# Editing a nanobody against a Nocardioidaceae response regulator

The surface this nanobody covers combines a partly greasy helix face, neighbouring strands with acidic side chains, and loops bearing arginines. It belongs to a DNA-binding response regulator from Nocardioidaceae. Every structure and binding effect described here is computed, and none is measured.

Target sequence: MISVLLADGHDVVRVGVRTVLQPEPDIEVVGEARTAAEARPLIATLRPDVLILDAHLPDSSGVALCREALAIKSDIRCMILATDADDEVMSQAIMAGAAGYVLKQIEATSLVSGVRLVASGHTLFDPEAAAKVVHNVEERRRMHEVVAELTPQQRRILVLLAEGISNRQIADRLVLAEKTVKNHITGLLAKLGVSHRTQAALMASQLLEDGVVPRPAPPADDTRQVKGPGPNGGPVPPHPRGPAPSRASNRSR

Starting nanobody: EVQLVESGGGLVQPGGSLTLSCAASGFTISTYVMAWYRQAPGKKRELVAGIYRSGRSRYMDSVKGRFTISRDNAKNSVYLQMNSLRAEDTAVYYCAAVDPTGTPELYWGQGTLVTVSS

Folding the sequences together gives this model.
């Protein structure tokens, strides 16, 4: 007998899933929640075999709730239901320890068999897509570790390299000697594992876009200076280019 | 007013048995999931056993085979039969209730003390 808890903010989805699962003699829907806040006490008390989660709950992500559920009972099998195929959400689900990522367009017989497979220890992810997602997450984690070993000055220089400015311009911006900037860049290249400044600039652009390197806060406007321009011909706010939304989107395959 | 009142706690020797009772008032337990939790001194409250509306039960690993949860919807009551008691079972035991499909709030009793010592 497989116990199922369902968490989804949409009444129609909950009714549909319950209607499909409840006739099955080996499946019991033991509870339903509309929010993560409602689900938490139910997970703790009901201890279901399978937790079916909407990817996007009104008050939390389904991935966050999956992580919390596994902290309560490590052998809960979480199936995340999503409206869209989204590689970023699927990546997060895999890393959180979810047992599956399934589209809500699934046919009734496929939902029933999916619950049985997940409860028996199988996972419901595309194997090739899942392997790519795991590789990308491991590479991002590796880059977080590398960035964490940078000195504060090396991080500032890394961000400035992404802007494509010269060593002299970096030195002016940071109030350092140009030789000191060259020495910092040499150490930075070694820590990043690249040979050339151009490789570091490309990597820095990618790390900023991916959110691995936090953008520096812009200065207050009332700190404007009278002196000559930075690399763009005027007093330069340290306003970084915004992260590219397409890299942070939850709507990828 | 929703109330859960536990009874049946006491002092018992290791290897002994005890039956806890939980009487509910202000609601009908038939539509609720019922549970027993316990809290030993200096520890967090932990789930001991739960029973679904269907009558199927769940147990923490350390009490499986020794404890039995049951419900009597006609008496609006839940029981915990505790056999082969050990010193580590010493705790305050709490009855709990949750509506698994409504607005789920966990209702608690006041607790009953179980002491297992020689």
């Amino acid at each position: 007998m497989i116990s199922v808890l369902l968490a989804d903010g949409h009444d129609v989805v909950r009714v549909g899933v319950r209607t499909v699962l409840q006739p099955e003699p080996d499946i019991e829907v033991v509870g339903e929640a509309r929010t993560a806040a409602e689900a938490r006490p139910l997970i703790a008390t009901l201890r279901p075999d399978v937790l079916i989660l909407d990817a996007h709950l009104p008050d939390s992500s389904g991935v966050a709730l999956c992580r919390e559920a596994l902290a309560i009972k490590s052998d809960i099998r979480c199936m995340i239901l999503a409206t869209d195929a989204d590689d970023e959400v699927m990546s997060q689900a895999i890393m959180a320890g979810a047992a599956g990522y399934v589209l809500k367009q699934i046919e009734a017989t496929s939902l029933v068999s999916g619950v049985r497979l997940v409860a028996s220890g199988h996972t419901l992810f595309d194997p090739e897509a899942a392997a790519k997602v795991v590789h990308n997450v491991e590479e991002r984690r590796r880059m977080h570790e590398v960035v964490a070993e940078l000195t504060p000055q090396q991080r500032r220089i890394l961000v400035l390299l992404a802007e494509g400015i010269s060593n002299r311009q970096i030195a002016d911006r940071l109030v350092l000697a140009e030789k000191t900037v060259k020495n910092h860049i040499t150490g930075l290249l070694a820590k990043l594992g690249v040979s050339h400044r151009t490789q570091a600039a490309l990597m820095a652009s990618q790390l900023l876009e991916d959110g691995v390197v936090p953008r520096p806060a812009p200065p207050a406007d009332d700190t404007r200076q009278v002196k000559g321009p930075g690399p763009n011909g005027g007093p330069v706010p340290p306003h970084p280019r915004g992260p590219a939304p397409s890299r942070a989107s939850n709507r990828s395959r | 007013e929703v109330q859960l009142v536990e009874s049946g706690g006491g002092l018992v020797q290791p290897g002994g048995s005890l039956t806890l009772s939980c009487a509910a008032s202000g609601f009908t337990i038939s539509t609720y999931v019922m549970a027993w939790y316990r809290q030993a001194p200096g520890k967090k409250r932990e789930l001991v056993a739960g029973i679904y509306r269907s009558g199927r039960s769940r147990y923490m690993d350390s009490v499986k085979g020794r404890f039995t949860i049951s419900r009597d919807n006609a008496k609006n009551s839940v029981y915990l039969q505790m056999n082969s008691l050990r010193a580590e079972d010493t705790a305050v035991y709490y009855c709990a209730a949750v509506d698994p499909t409504g607005t789920p709030e966990l209702y608690w009793g006041q607790g009953t003390l179980v002491t297992v010592s020689s």

At the start, the binder's Val33, Tyr37, Val98 and Pro104 meet the target helix carrying Glu38, Leu42, Thr45 and Leu46. The second binding loop, CDR2, makes polar contacts with target Ser3, Glu28 and Asp49, while CDR3 bonds to the backbone of target Glu32. Each design is made from, and compared with, the best design so far, called the template.

## Design 1: P100R and T103Y

Binding is evaluated for P100R with T103Y, and the pair is predicted to hurt it badly. In the template's CDR3, Pro100 shares a backbone hydrogen bond with target Glu32, and Thr103 grazes target Arg34. The variant cannot be placed reliably. Losing proline's rigidity or adding positive charge near Arg34 could be responsible, but neither edit is tested alone.

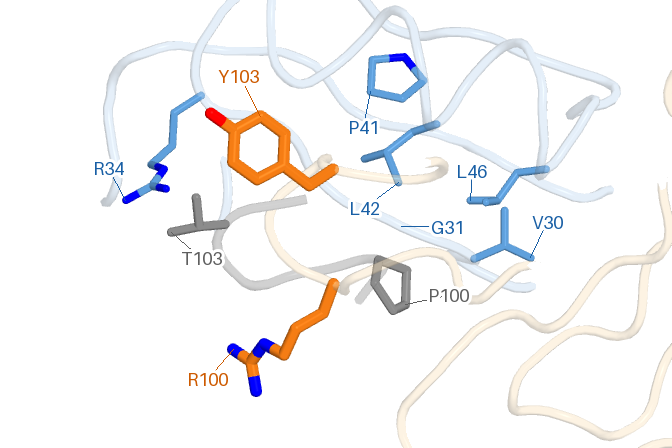
P100R and T103Y laid onto the template's pose, with old side chains gray, new ones orange, and target residues including Val30, Arg34 and Leu42 blue. Each close-up shows one of several predicted models, with close polar atoms joined by dashes; the description keeps to bonds found in a majority of the models.

## Design 2: G102L and T103A

Carrying G102L and T103A, the binder forms a weaker predicted interaction than the template. Its Gly102 brushes target Glu38, whereas Leu102 finds no lasting partner. Binder Ala103 only skims target Arg34 and Glu38, much as threonine skims Arg34. A greasy leucine probably has little to gain beside this charged patch.

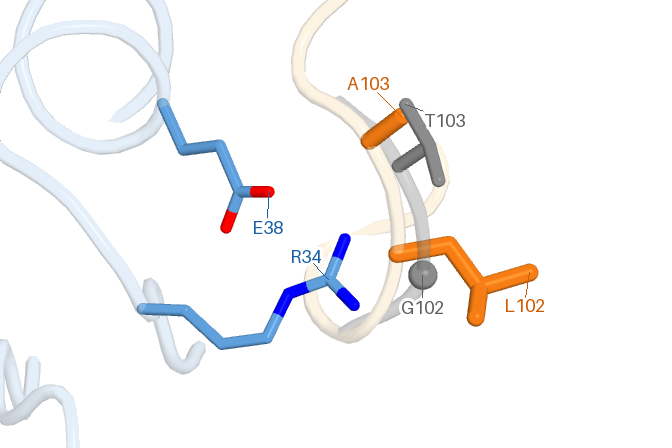
G102L and T103A beside target Arg34 and Glu38.

## Design 3: S54H, G102Q and T103W

The variant with S54H, G102Q and T103W is expected to bind far more loosely than the template. Binder Ser54, in CDR2, hydrogen-bonds to target Glu28, while the two original CDR3 residues hardly reach the target. All three replacements are larger, so crowding is plausible, although there is no trustworthy pose to confirm it.

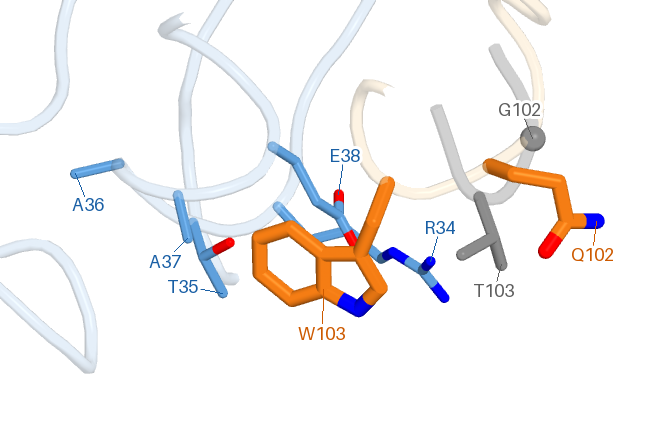
G102Q and T103W overlaid on the template's pose, near target Arg34 through Glu38.

## Design 4: V33M and P100Y

With V33M and P100Y in place, the target is predicted to be engaged much less well. Binder Val33, in CDR1, rests against target Leu46, and binder Pro100 holds the backbone of target Glu32. No dependable arrangement emerges for the variant. Methionine may overfill a space suited to valine, or tyrosine may reshape CDR3. The starting nanobody remains the template.

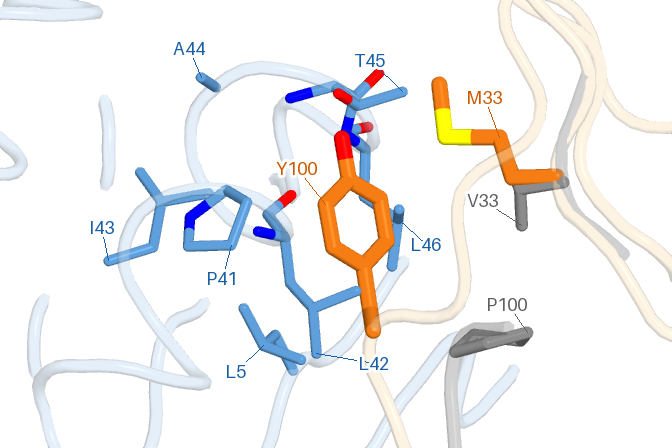
V33M and P100Y on the template's pose, with target Pro41 through Leu46.

## Design 5: R58Y, G102E and T103P

The binder is changed by R58Y, G102E and T103P, and predicted binding improves. Its Arg58 hydrogen-bonds to target Ser3 and forms a salt bridge with target Asp49. Tyr58 trades these for a bond to the backbone of target Thr45 and packing along Thr45, Leu46 and Arg47, a job that suits a flat ring with a hydroxyl.

Binder Glu102 forms a salt bridge with target Arg34, despite the like charge of target Asp11 nearby. Binder Pro103 scarcely meets target Glu38, but may stiffen the loop. Elsewhere, binder Tyr37 and Met60 gain packing against target Thr45 and Arg47 respectively, while binder Val98 leaves target Leu42. No single edit can claim the gain, and all three enter the template.

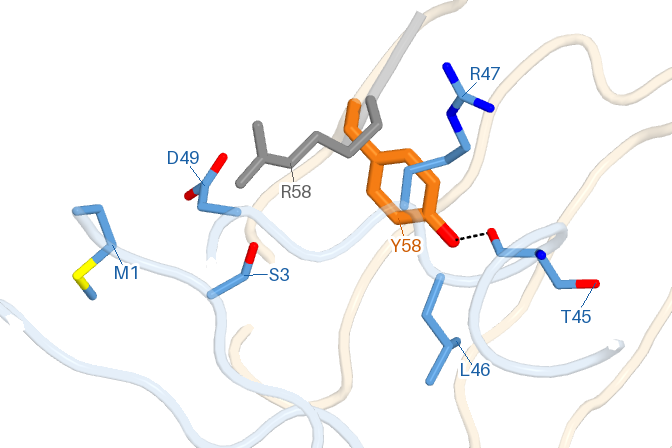
R58Y among target Ser3, Thr45, Leu46, Arg47 and Asp49.

## Design 6: V33F, Y58E and E102D

If V33F, Y58E and E102D are introduced, the computed verdict is severe impairment. The variant has no reliable pose, so only the old contacts offer clues. Phenylalanine may be too bulky against target Leu46, glutamate removes the ring lying along target Thr45 to Arg47, and the shorter aspartate may struggle to reach target Arg34.

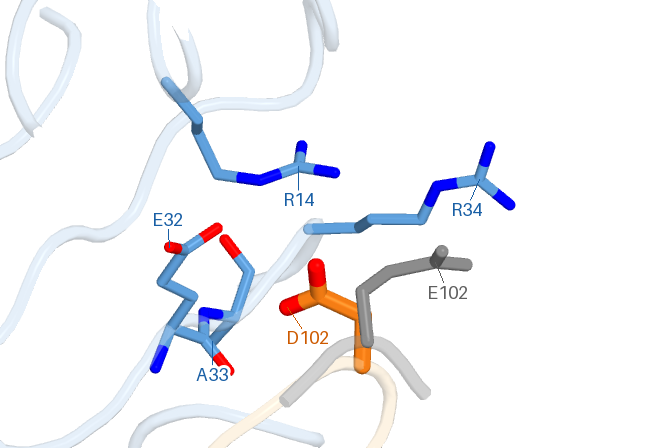
E102D superimposed on the template's pose, near target Arg14, Glu32 and Arg34.

## Design 7: R56Y and E102N

Evaluated together, R56Y and E102N greatly hurt modelled binding. In the template, binder Arg56 lies against target Met1 and pairs with target Glu28, while binder Glu102 pairs with target Arg34. Neutral replacements can keep neither salt bridge, which may be why the variant finds no convincing position.

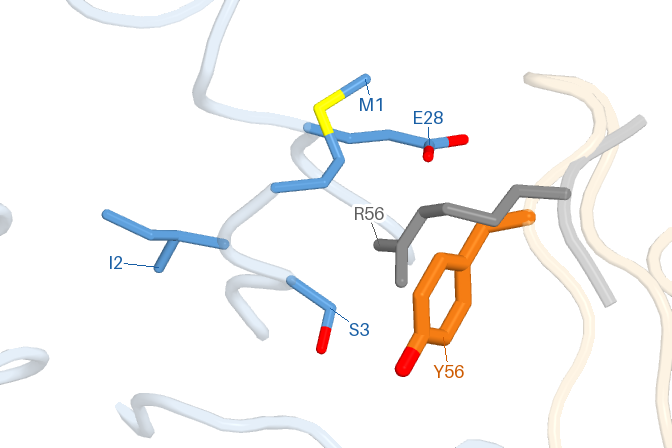
R56Y laid onto the template's pose beside target Met1, Ser3 and Glu28.

## Design 8: A35L and Y58L

Carrying A35L and Y58L, the binder has a far weaker predicted hold on the target. Its Ala35 only brushes target Thr45, but light contact need not mean room for leucine. At binder position 58, leucine lacks both the ring and the hydroxyl available for bonding to the Thr45 backbone. The variant's placement is uncertain, and either edit could be the cause.

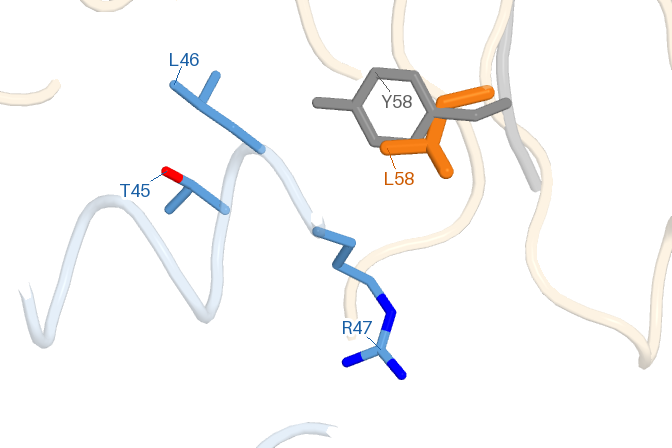
Y58L with target Thr45, Leu46 and Arg47.

## Design 9: R53V and L106H

The variant with R53V and L106H is expected to bind more tightly than the template. Binder Arg53 bonds to the backbone of target Val29, whereas Val53 has no consistent contact. Binder position 106 goes the other way: leucine has no steady partner, but histidine lies against target Pro41 and Thr45 and hydrogen-bonds to the latter.

The pose shifts, and binder Tyr37 loses its packing against target Thr45. The new foothold on the helix plausibly outweighs these losses, though removing the arginine may also help. Both edits are carried forward.

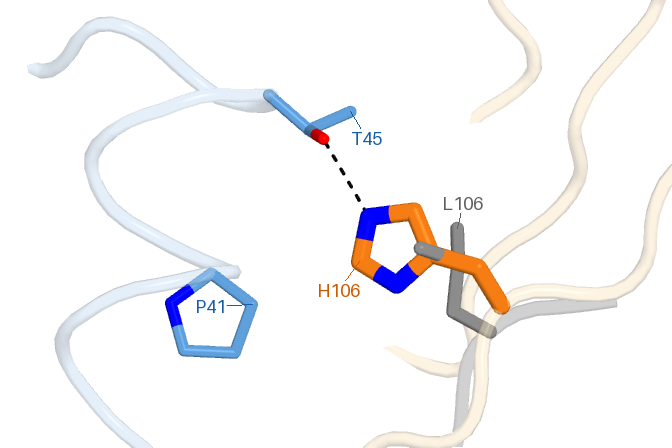
L106H next to target Pro41 and Thr45.

## Design 10: Y58Q and V98L

With Y58Q and V98L in place, modelled engagement is far poorer. Binder Gln58 bonds to the backbone of target Leu46 and Arg47, but gives up tyrosine's packing and its bond to target Thr45. Binder Leu98 keeps valine's contact with target Leu42 and adds Thr45. As the pose moves, binder Met60 leaves target Arg47. Hydrogen bonds alone may be a poor substitute for the ring, although the larger leucine could also displace the binder.

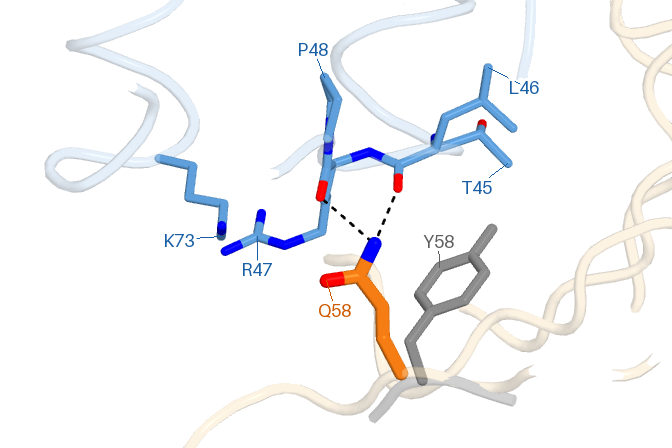
Y58Q alongside target Thr45 through Pro48.

## Design 11: P104G and H106I

The binder receives P104G and H106I, and stronger predicted binding follows. Its Pro104 sits against target Glu38 and Leu42, whereas Gly104 makes a backbone-to-backbone bond with target Glu32, which binder Pro100 relinquishes. Glycine has the amide hydrogen and flexibility that proline lacks, which may permit this exchange. Binder Ile106 drops histidine's contacts with target Thr45 and covers the nonpolar Pro41 and Leu42.

The pose shifts again. Binder Tyr37 regains its packing against target Thr45. Binder Tyr52 gains a bond to target Ser3 and trades packing against target Leu46 for Glu28, while binder Arg56 loses its salt bridge to Glu28. Both edits join the template, their separate contributions unknown.

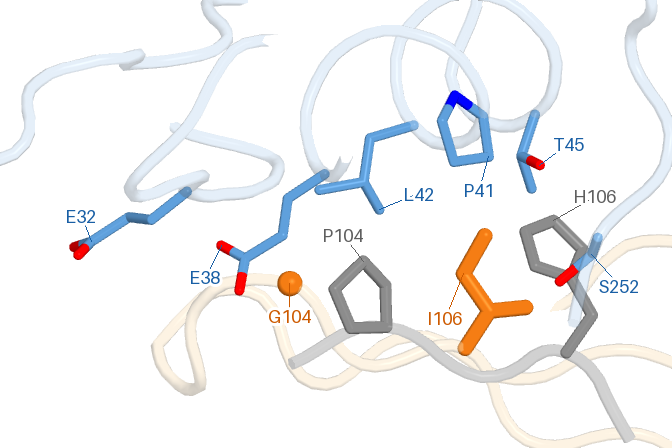
P104G and H106I near target Glu32, Glu38, Pro41, Leu42 and Thr45.

## Design 12: S54Y, P100W and P103W

If S54Y, P100W and P103W are introduced, the prediction is a large loss of binding. In the template, binder Ser54 bonds to target Glu28, and binder Pro100 touches target Val30 and bonds through its backbone to target Arg18. Binder Pro103 now nestles among target Arg14, Glu32, Ala33 and Arg34. Three large aromatics probably crowd these close fits, and the variant cannot be positioned with confidence.

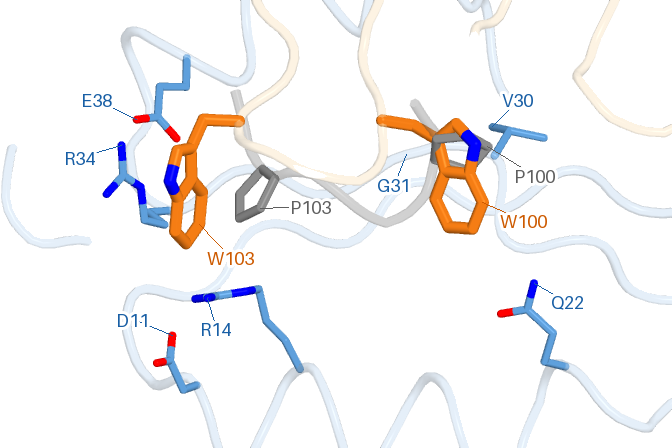
P100W and P103W with target residues including Arg14, Val30 and Arg34.

## Design 13: S54N and P103L

Binding is computed for S54N with P103L, and the pair weakens it. Binder Asn54 still hydrogen-bonds to target Glu28 and adds packing there and against target Met1, but serine's backbone bond is gone. Binder Leu103 meets the same residues as proline. Binder Tyr52 and Thr101 lose packing against target Glu28 and Arg18 respectively, suggesting that the larger residues unsettle their neighbours.

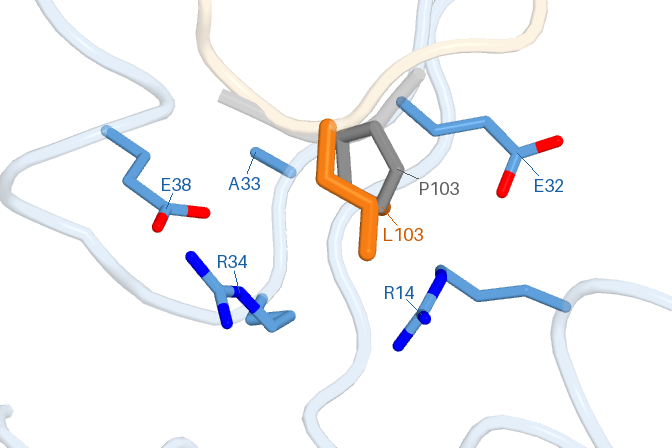
P103L among target Arg14, Glu32, Ala33 and Arg34.

## Design 14: Y52E and R56L

Carrying Y52E and R56L, the binder is predicted to interact far more weakly. Its Tyr52 lies across target Ser3, Glu28 and Val30, bonding to Ser3 and the backbone of Leu46 and Arg47. Its Arg56 holds target Met1 and now pairs with target Asp49. No credible pose remains, perhaps because the edits dismantle this network and make CDR2 more negative beside two acidic target residues.

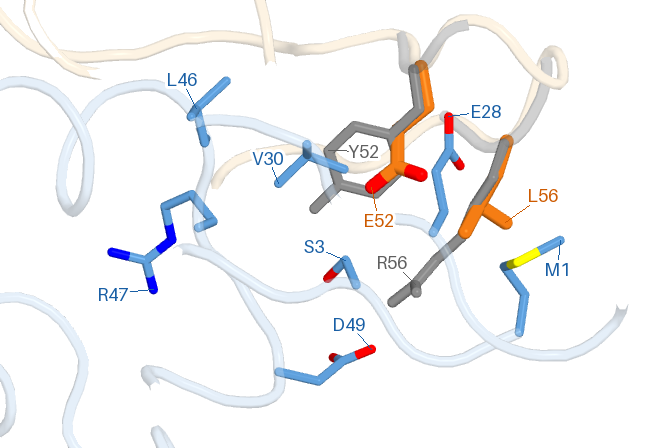
Y52E and R56L on the template's pose, near target Met1, Ser3, Glu28 and Asp49.

## Design 15: V33A, S54F and P103G

The variant with V33A, S54F and P103G is expected to bind much more loosely. Binder Ala33 hardly reaches target Leu46, and binder Gly103 retains only glancing contacts where proline fits snugly. Binder Phe54 leans on target Met1 and Glu28 without serine's hydrogen bonds, and binder Tyr52 and Val53 also lose Glu28.

Binder Arg56 exchanges packing against target Met1 for a bond to Ser3, while binder Glu102 gains a salt bridge to target Arg14 but approaches the acidic Asp11. These new contacts apparently cannot repay the losses, and the template stands.

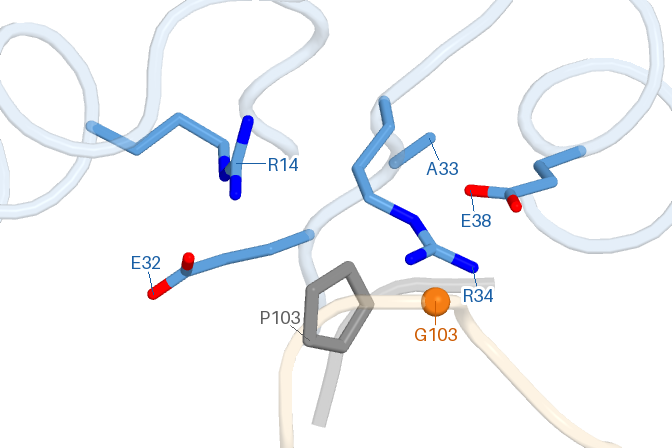
P103G beside target Arg14, Glu32, Arg34 and Glu38.

## The resulting nanobody and what the target wants

The best overall is design 11, carrying R53V, R58Y, G102E, T103P, P104G and L106I. It is predicted to bind far better than the starting nanobody, with a confidently modelled interface.

Final sequence: EVQLVESGGGLVQPGGSLTLSCAASGFTISTYVMAWYRQAPGKKRELVAGIYVSGRSYYMDSVKGRFTISRDNAKNSVYLQMNSLRAEDTAVYYCAAVDPTEPGEIYWGQGTLVTVSS

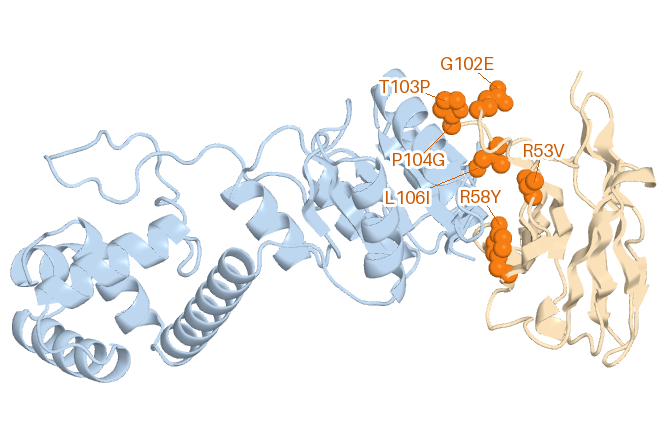
The whole final complex, with the target pale blue, the binder pale orange and side chains that differ from the start as orange spheres.

Along the target's Pro41 to Arg47 stretch, the predictions favor medium-sized nonpolar binder residues (Val33, Val98 and Ile106), together with Tyr37 and Tyr58, which both pack and hydrogen-bond. Around target Ser3, Glu28 and Asp49, they favor a CDR2 with aromatic Tyr52, small polar Ser54 and positive Arg56. In CDR3, they favor prolines at 100 and 103 and a glycine at 104 that meets the backbone of target Glu32. Binder Glu102 is retained, but its salt bridge is absent from the final interface.

The predictions disfavor designs that add bulk at binder positions 33, 54, 100 or 103, shrink Val33 or Pro103, or replace Tyr52, Arg56 or Tyr58. Because every design combines edits, each of these preferences is an inference from a group of changes.